The surface this nanobody covers has two main parts: the end of a helix with the loop that follows it, and an extended, mostly hydrophobic stretch at the end of the chain. Both belong to a LexA repressor DNA-binding domain-containing protein from Streptomyces. All structures and binding effects here are computed, not measured.

The target sequence: MEVLAEPGGRAVDVVKEAVVAAAVTGSPVPRQSGQLARAVLAPEYQRVISVLETEAAAGRDKVRARELAAALGLEAVPAKIEGVRSRAKRLAERGWIARHQSGEFSILTV

The starting nanobody: QVQLVESGGALVQPGGSLRLSCAASGFTFSTSIFRWYRQAPGKEREWVAGITSDGTRTSYEDSVEGRFTISRDDARNTVYLQMNSLKPEDTAVYYCAAHVRSGATLVRNYWGQGTQVTVSS

The two are predicted to dock like this:
Amino acid sequence: MEVLAEPGGRAVDVVKEAVVAAAVTGSPVPRQSGQLARAVLAPEYQRVISVLETEAAAGRDKVRARELAAALGLEAVPAKIEGVRSRAKRLAERGWIARHQSGEFSILTV
Amino acid sequence: QVQLVESGGALVQPGGSLRLSCAASGFTFSTSIFRWYRQAPGKEREWVAGITSDGTRTSYEDSVEGRFTISRDDARNTVYLQMNSLKPEDTAVYYCAAHVRSGATLVRNYWGQGTQVTVSS
């Protein structure tokens, strides 16, 4: 995964390198410009995205934090649900997923 | 050029089986999520089955679970829907749909033109 494919490969290479460096310096969720692979994220964030993919495959394009927590195998208690909500919000704020006005989450779509 | 081309639809008797194919081209197959939908005359299009990009998770609408199986063959860029124990209420145009990834997270949704399945004696 040396280069995430985008038109204009040299600019993509430079941006990829700078973003990877930011991720290495401890940013838990780097801002997604469309060039970062999911693999740069810590595992707990990757799992959130994977759950949303699974839900999309199942025809559920919007998912509440409680539903995310359940799909991740977490206890249905406020602390676990709020932890998942916080991770999903961070992903959304940095462009990895969508957060809707309902408070639900989804993969990004055009 | 993204293309999804369904095939395999036919007239079959109740209890029969069909396998639908969705040939995909013009995009990276291995990172795409695929879904099958169907639309019966006078009804809204409804989700039937889906498969994740790595193929490890499949999901089915309740009325088809146990009878239908979605699968993917990444070497042939093809998604399948095996339909067993067909019933008249499965009569519909079946559509392949893909969530096509552009970059790490941006996804576009594309549809095929559909293939007709008719279950009738």

Residues are numbered sequentially along each chain, without an antibody numbering scheme. At the start, binder I33, R35, W47 and several CDR2 residues meet the target from E53 to D61, while CDR3 runs alongside target I107 to V110. Each candidate is made from, and compared with, the best design so far, called the template.

## G50S/L106F

What happens when the binder gains a serine in CDR2 and an aromatic ring in CDR3, with G50S/L106F? The pair is predicted to weaken binding. In the template, binder G50 grazes target A57 and binder L106 rests against target V110. Either larger residue might crowd its neighbours, but the candidate has no reliable pose to show this. The starting design remains the template.

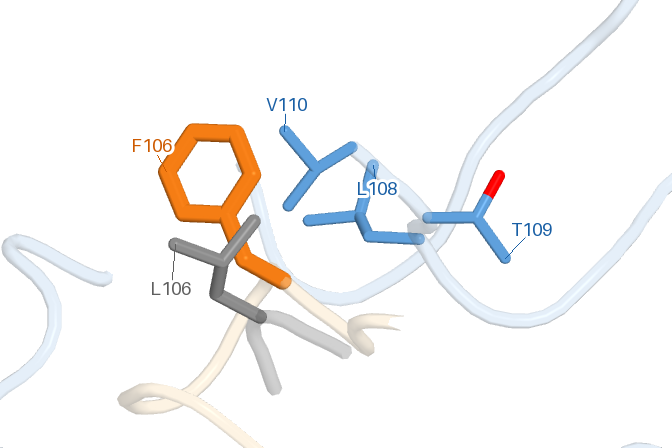
L106F overlaid on the template's pose near target L108, T109 and V110, with the old side chain gray, the new one orange and target residues blue. These views use one predicted model apiece and draw its polar contacts as dashes; the description keeps to bonds found in a majority of the models.

## S102I/A104P

How does CDR3 respond to S102I/A104P? This candidate is expected to be a much stronger binder, and it becomes the template. Binder S102 has no steady partner, whereas isoleucine just reaches target V110. Binder A104 only skims target Q32, G34 and L36, whereas proline settles against G34 and Q35. Binder L106 also picks up target T109. Proline restricts the backbone and may hold the loop in a suitable shape, though the credit cannot be divided between the substitutions.

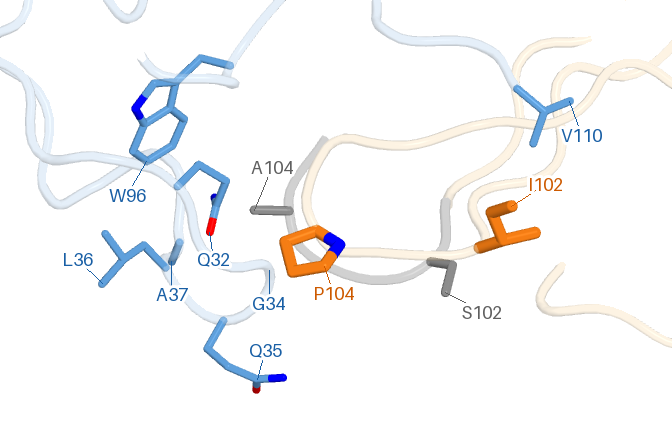
S102I/A104P with target residues including Q32, G34, Q35, L36 and V110.

## R101F

Can phenylalanine stand in for a CDR3 arginine, as R101F? The substitution is predicted to be deleterious and is not kept. Binder R101 sits near the like charge of target R38, but also forms a salt bridge with target E53. Phenylalanine makes no lasting contact with either. Losing the polar partner probably costs more than relieving the repulsion returns.

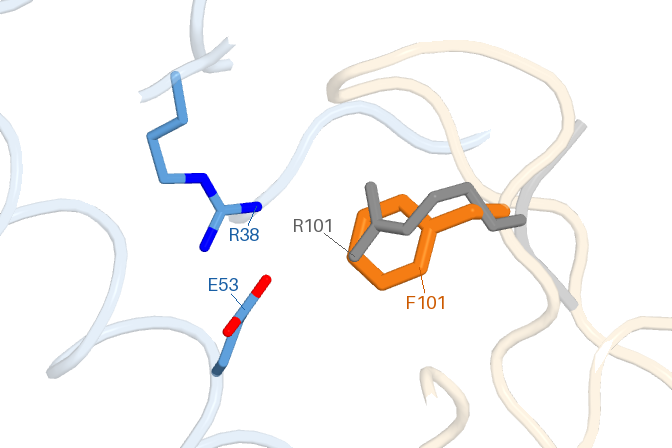
R101F beside target R38 and E53.

## V107I/R108M

What does V107I/R108M do to the binder? It is predicted to weaken binding greatly, so the template stands. Binder V107 lies against target I107 and T109 and makes backbone hydrogen bonds with target L108 and V110. With isoleucine, the packing shifts to target L108 and T109, and the bond to L108 disappears. Methionine retains the arginine's contact with target V110, but farther off, binder R101 loses its salt bridge. Together the substitutions seem to unseat the loop.

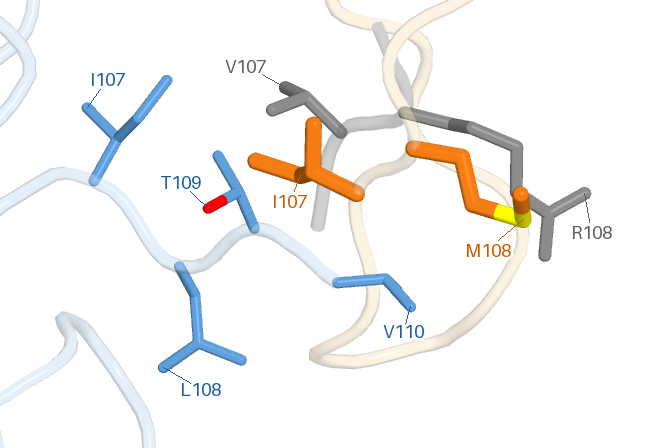
V107I/R108M along target I107, L108, T109 and V110.

## R35D/G50Q

What follows from reversing a CDR1 charge and enlarging a CDR2 glycine, with R35D/G50Q? A much weaker binder is expected, and neither change is kept. Binder R35 forms a salt bridge with target D61, hydrogen-bonds to the backbone of target A56 and leans on target A57, which binder G50 also brushes. No dependable pose emerges, but aspartate would plausibly repel target D61, and glutamine may lack room.

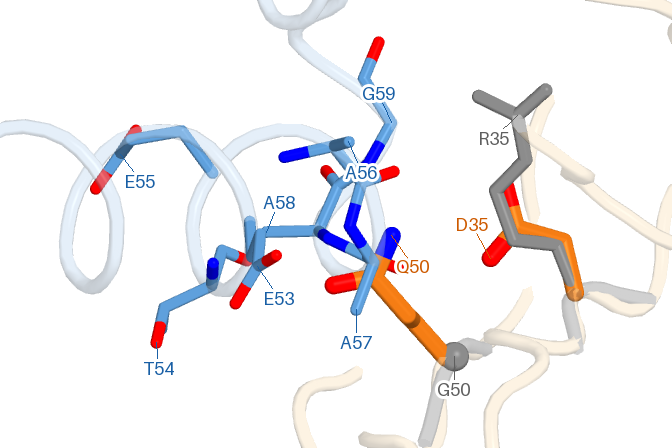
R35D/G50Q overlaid on the template's pose, beside target E53 through G59.

## H99P

Does a proline early in CDR3, H99P, make a difference? It is predicted to be roughly neutral, and the template keeps histidine. Binder H99 rests on target I107, while proline only grazes target I107, L108 and T109. Binder I33 trades target A57 for A56 and I107, binder S53 gains a backbone hydrogen bond to target E53, and binder R101 loses its salt bridge. These gains and losses may cancel.

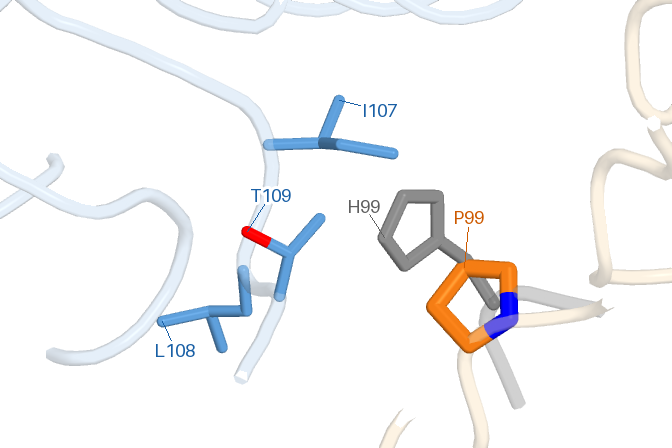
H99P near target I107, L108 and T109, with the old binder overlaid on the new pose.

## R35N/V107W

How does the binder fare with R35N/V107W? The combination is predicted to be strongly deleterious and is set aside. Asparagine is shorter than arginine and cannot replace its salt bridge to target D61. Tryptophan is far bulkier than valine, at a spot where the two backbones pair closely. Either could be responsible, and the candidate cannot be placed on the target with confidence.

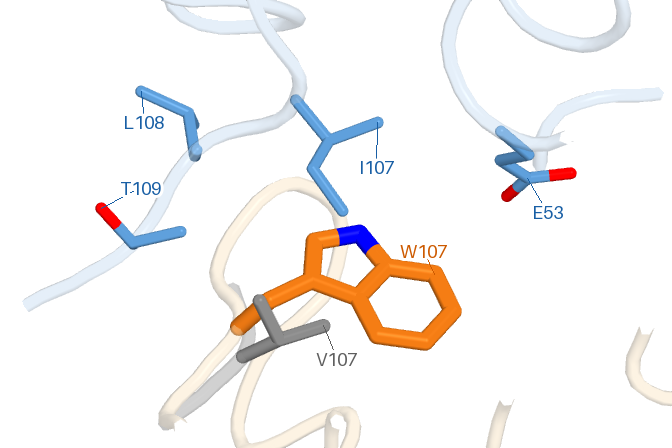
V107W overlaid on the template's pose, near target E53, I107, L108 and T109.

## H99E/V107Q

What if CDR3 becomes more polar, through H99E/V107Q? Binding is predicted to weaken sharply, leaving the template unchanged. Binder H99 and V107 both touch the hydrophobic side chain of target I107. Burying a carboxylate or an amide there would likely strip away water without offering a polar partner, though the new pose is too uncertain to confirm it.

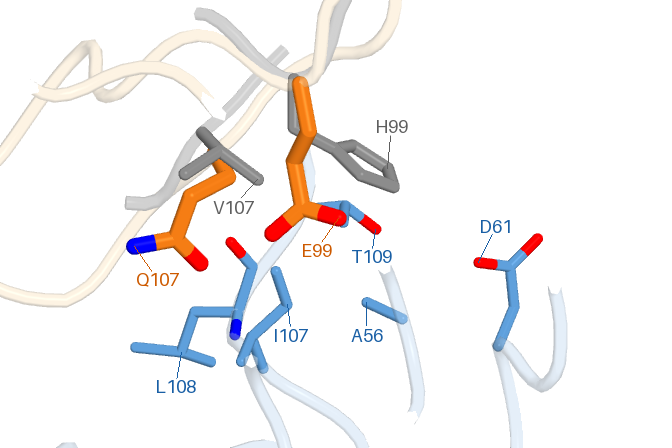
H99E/V107Q overlaid on the template's pose, with target A56, D61 and I107 to T109.

## T52S/L106I

Do two conservative substitutions, T52S/L106I, matter? They are predicted to be highly deleterious, and both are dropped. Binder T52 sits against target T54, and binder L106 spans target L108, T109 and V110. Serine removes a methyl group, and isoleucine moves a branch closer to the backbone. Exact shape may matter at one or both sites, but there is no trustworthy pose to tell which.

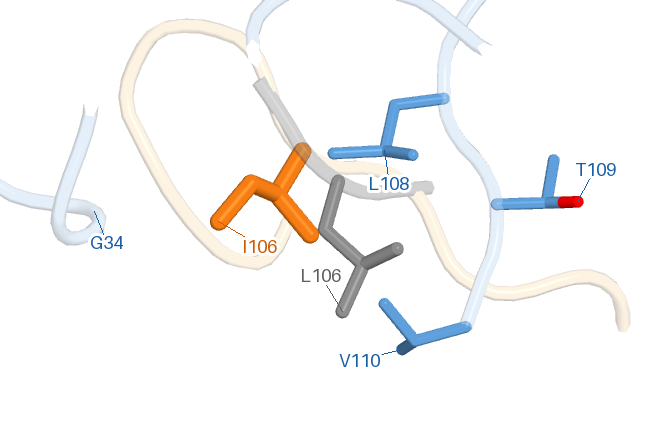
L106I with target G34, L108, T109 and V110.

## T52Y

What about a large aromatic residue in CDR2, with T52Y? This candidate is expected to be a far weaker binder, so threonine stays. Tyrosine keeps the contact with target T54 and adds both packing and a hydrogen bond with target E53. The contacts do not explain the result, a reminder that extra interactions need not make a better design.

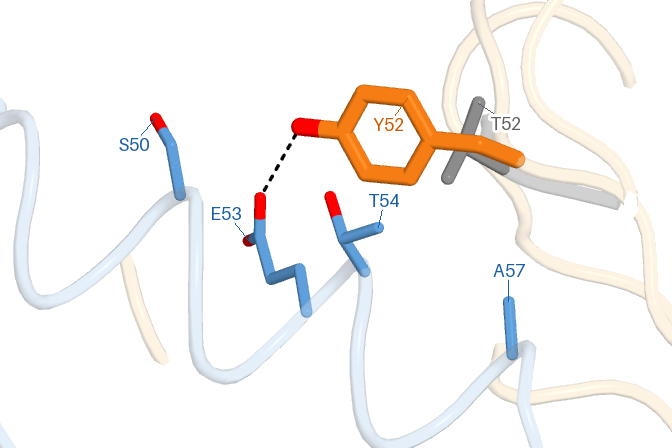
T52Y near target S50, E53, T54 and A57.

## R57G/R108K

What comes of replacing two binder arginines, as R57G/R108K? The pair is predicted to weaken binding and is not carried forward. Binder R57 lies against target T54, a contact that glycine gives up. Lysine at binder position 108 still meets target V110. The missing CDR2 side chain is the more visible explanation, although the lysine may contribute too.

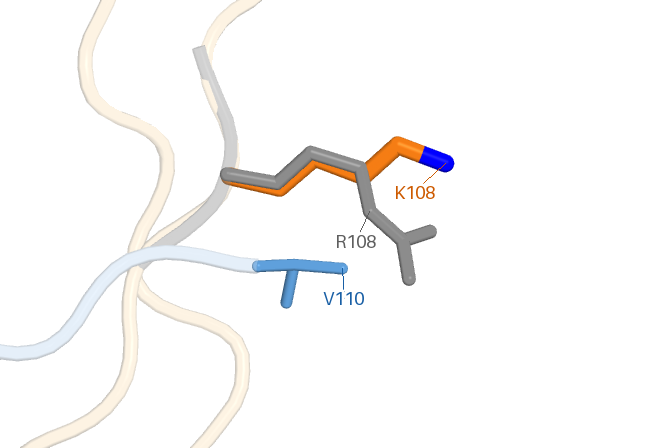
R108K beside target V110.

## L106R/R108P

How does L106R/R108P, on either side of binder V107, play out? A much weaker binder is expected, and the template holds. Where leucine covers target L108 to V110, arginine only skims V110. Proline still touches target V110, but binder V107 loses its backbone hydrogen bond to that residue and its packing against target T109. The flanking residues appear to help keep the two chains aligned.

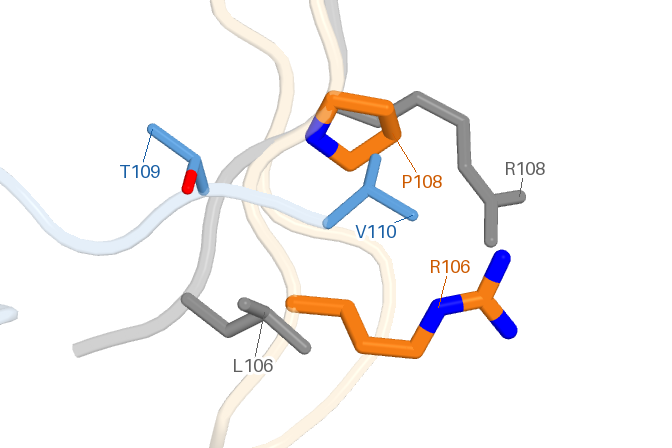
L106R/R108P near target T109 and V110, with the old binder overlaid on the new pose.

## R101Y

What does a tyrosine in CDR3, R101Y, do? It is predicted to strengthen binding, and it joins the template. Arginine pairs with target E53 while sitting near the positive charge of target R38, whereas uncharged tyrosine hydrogen-bonds to both. Binder P104 also gains contact with target L36. Since phenylalanine is predicted to be deleterious in the same background, the hydroxyl, which can both donate and accept hydrogen bonds, is the likely key.

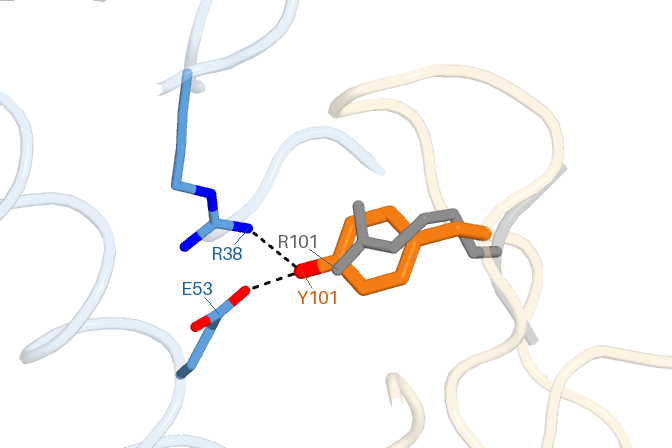
R101Y beside target R38 and E53.

## Y101F/L106G

What is the effect of trimming two CDR3 side chains, with Y101F/L106G? It is predicted to be severely deleterious, and the template keeps both residues. Phenylalanine lacks the hydroxyl that links target R38 and E53, and glycine has no side chain to lay across target L108 to V110. Both losses probably count, though no convincing pose is available.

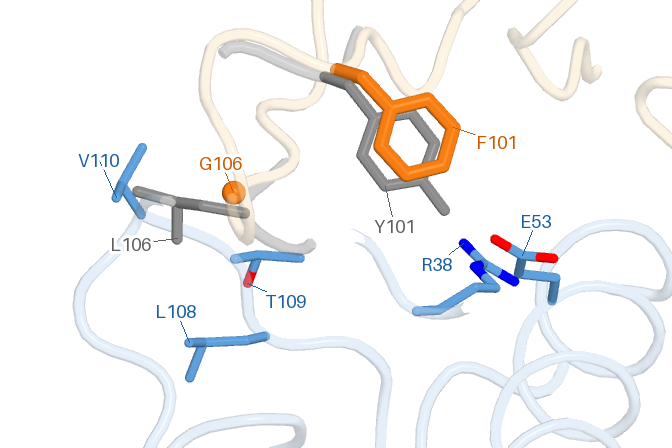
Y101F/L106G overlaid on the template's pose, with target R38, E53 and L108 to V110.

## T105Q/V107I

And enlarging two CDR3 side chains, with T105Q/V107I? This is predicted to weaken binding greatly and is not retained. Binder T105 hydrogen-bonds to target Q32 and rests on target W96. Glutamine keeps W96 but turns its hydrogen bond to target R38. Isoleucine preserves the valine's contacts, while binder L106 slips off target T109. These modest shifts do not clearly account for so large an effect.

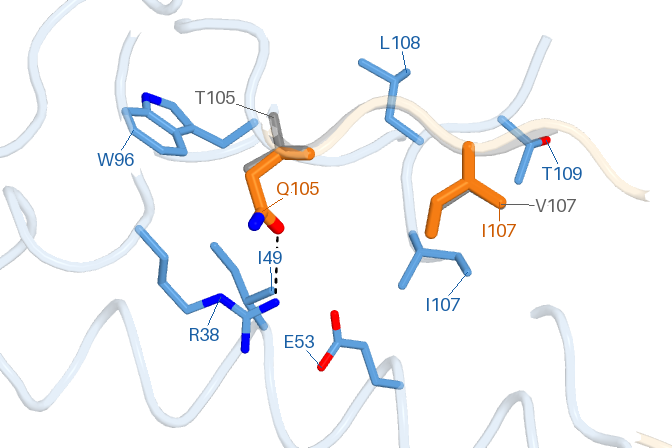
T105Q/V107I with target residues including R38, W96 and I107 to T109.

## R57K/H99L

What happens with lysine in CDR2 and leucine in CDR3, as R57K/H99L? The pair is predicted to be beneficial and becomes the template. Beforehand, binder R57 only grazes target T54, and binder H99 only grazes target A56. Lysine sits more firmly against T54, and leucine lightly touches both A56 and target I107. Binder T105 also gains packing against target Q32. A snugger fit may explain the gain, but neither substitution is tested alone.

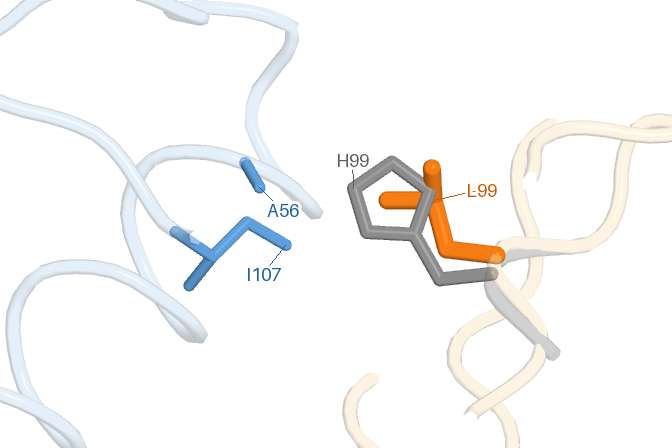
H99L near target A56 and I107.

## What this target wants

The best design overall carries R57K/H99L/R101Y/S102I/A104P. It is expected to be a much stronger binder than the start, and its interface is modelled with confidence.

Its sequence: QVQLVESGGALVQPGGSLRLSCAASGFTFSTSIFRWYRQAPGKEREWVAGITSDGTKTSYEDSVEGRFTISRDDARNTVYLQMNSLKPEDTAVYYCAALVYIGPTLVRNYWGQGTQVTVSS

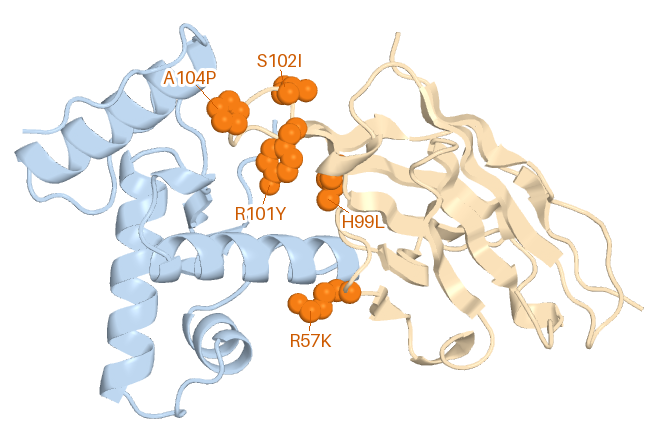
The whole final complex, with the target pale blue, the binder pale orange and side chains that differ from the start as orange spheres.

Around the end of the target's helix, the predictions favor keeping binder R35, whose length and charge suit target D61 and the backbone of target A56. Binder I33, W47 and S59 add contacts there but are never varied. Against target T54, the best design has a compact threonine at binder position 52 and a long, basic side chain at 57.

In CDR3, the predictions favor leucine at 106 and valine at 107, combining hydrophobic packing with backbone hydrogen bonds to target L108 and V110. Binder position 101 is best served by a tyrosine that bridges target R38 and E53. Binder P104 against target G34 and Q35, and binder T105 against target Q32 and W96, extend the interface. The support for binder P104, I102, L99 and K57 comes only from paired substitutions.

The predictions argue against phenylalanine at binder position 101 and tyrosine at 52. With less certainty about individual causes, they also disfavor removing the positive charge at 35, enlarging G50, and reshaping binder residues 105 to 108, even with substitutions that look conservative.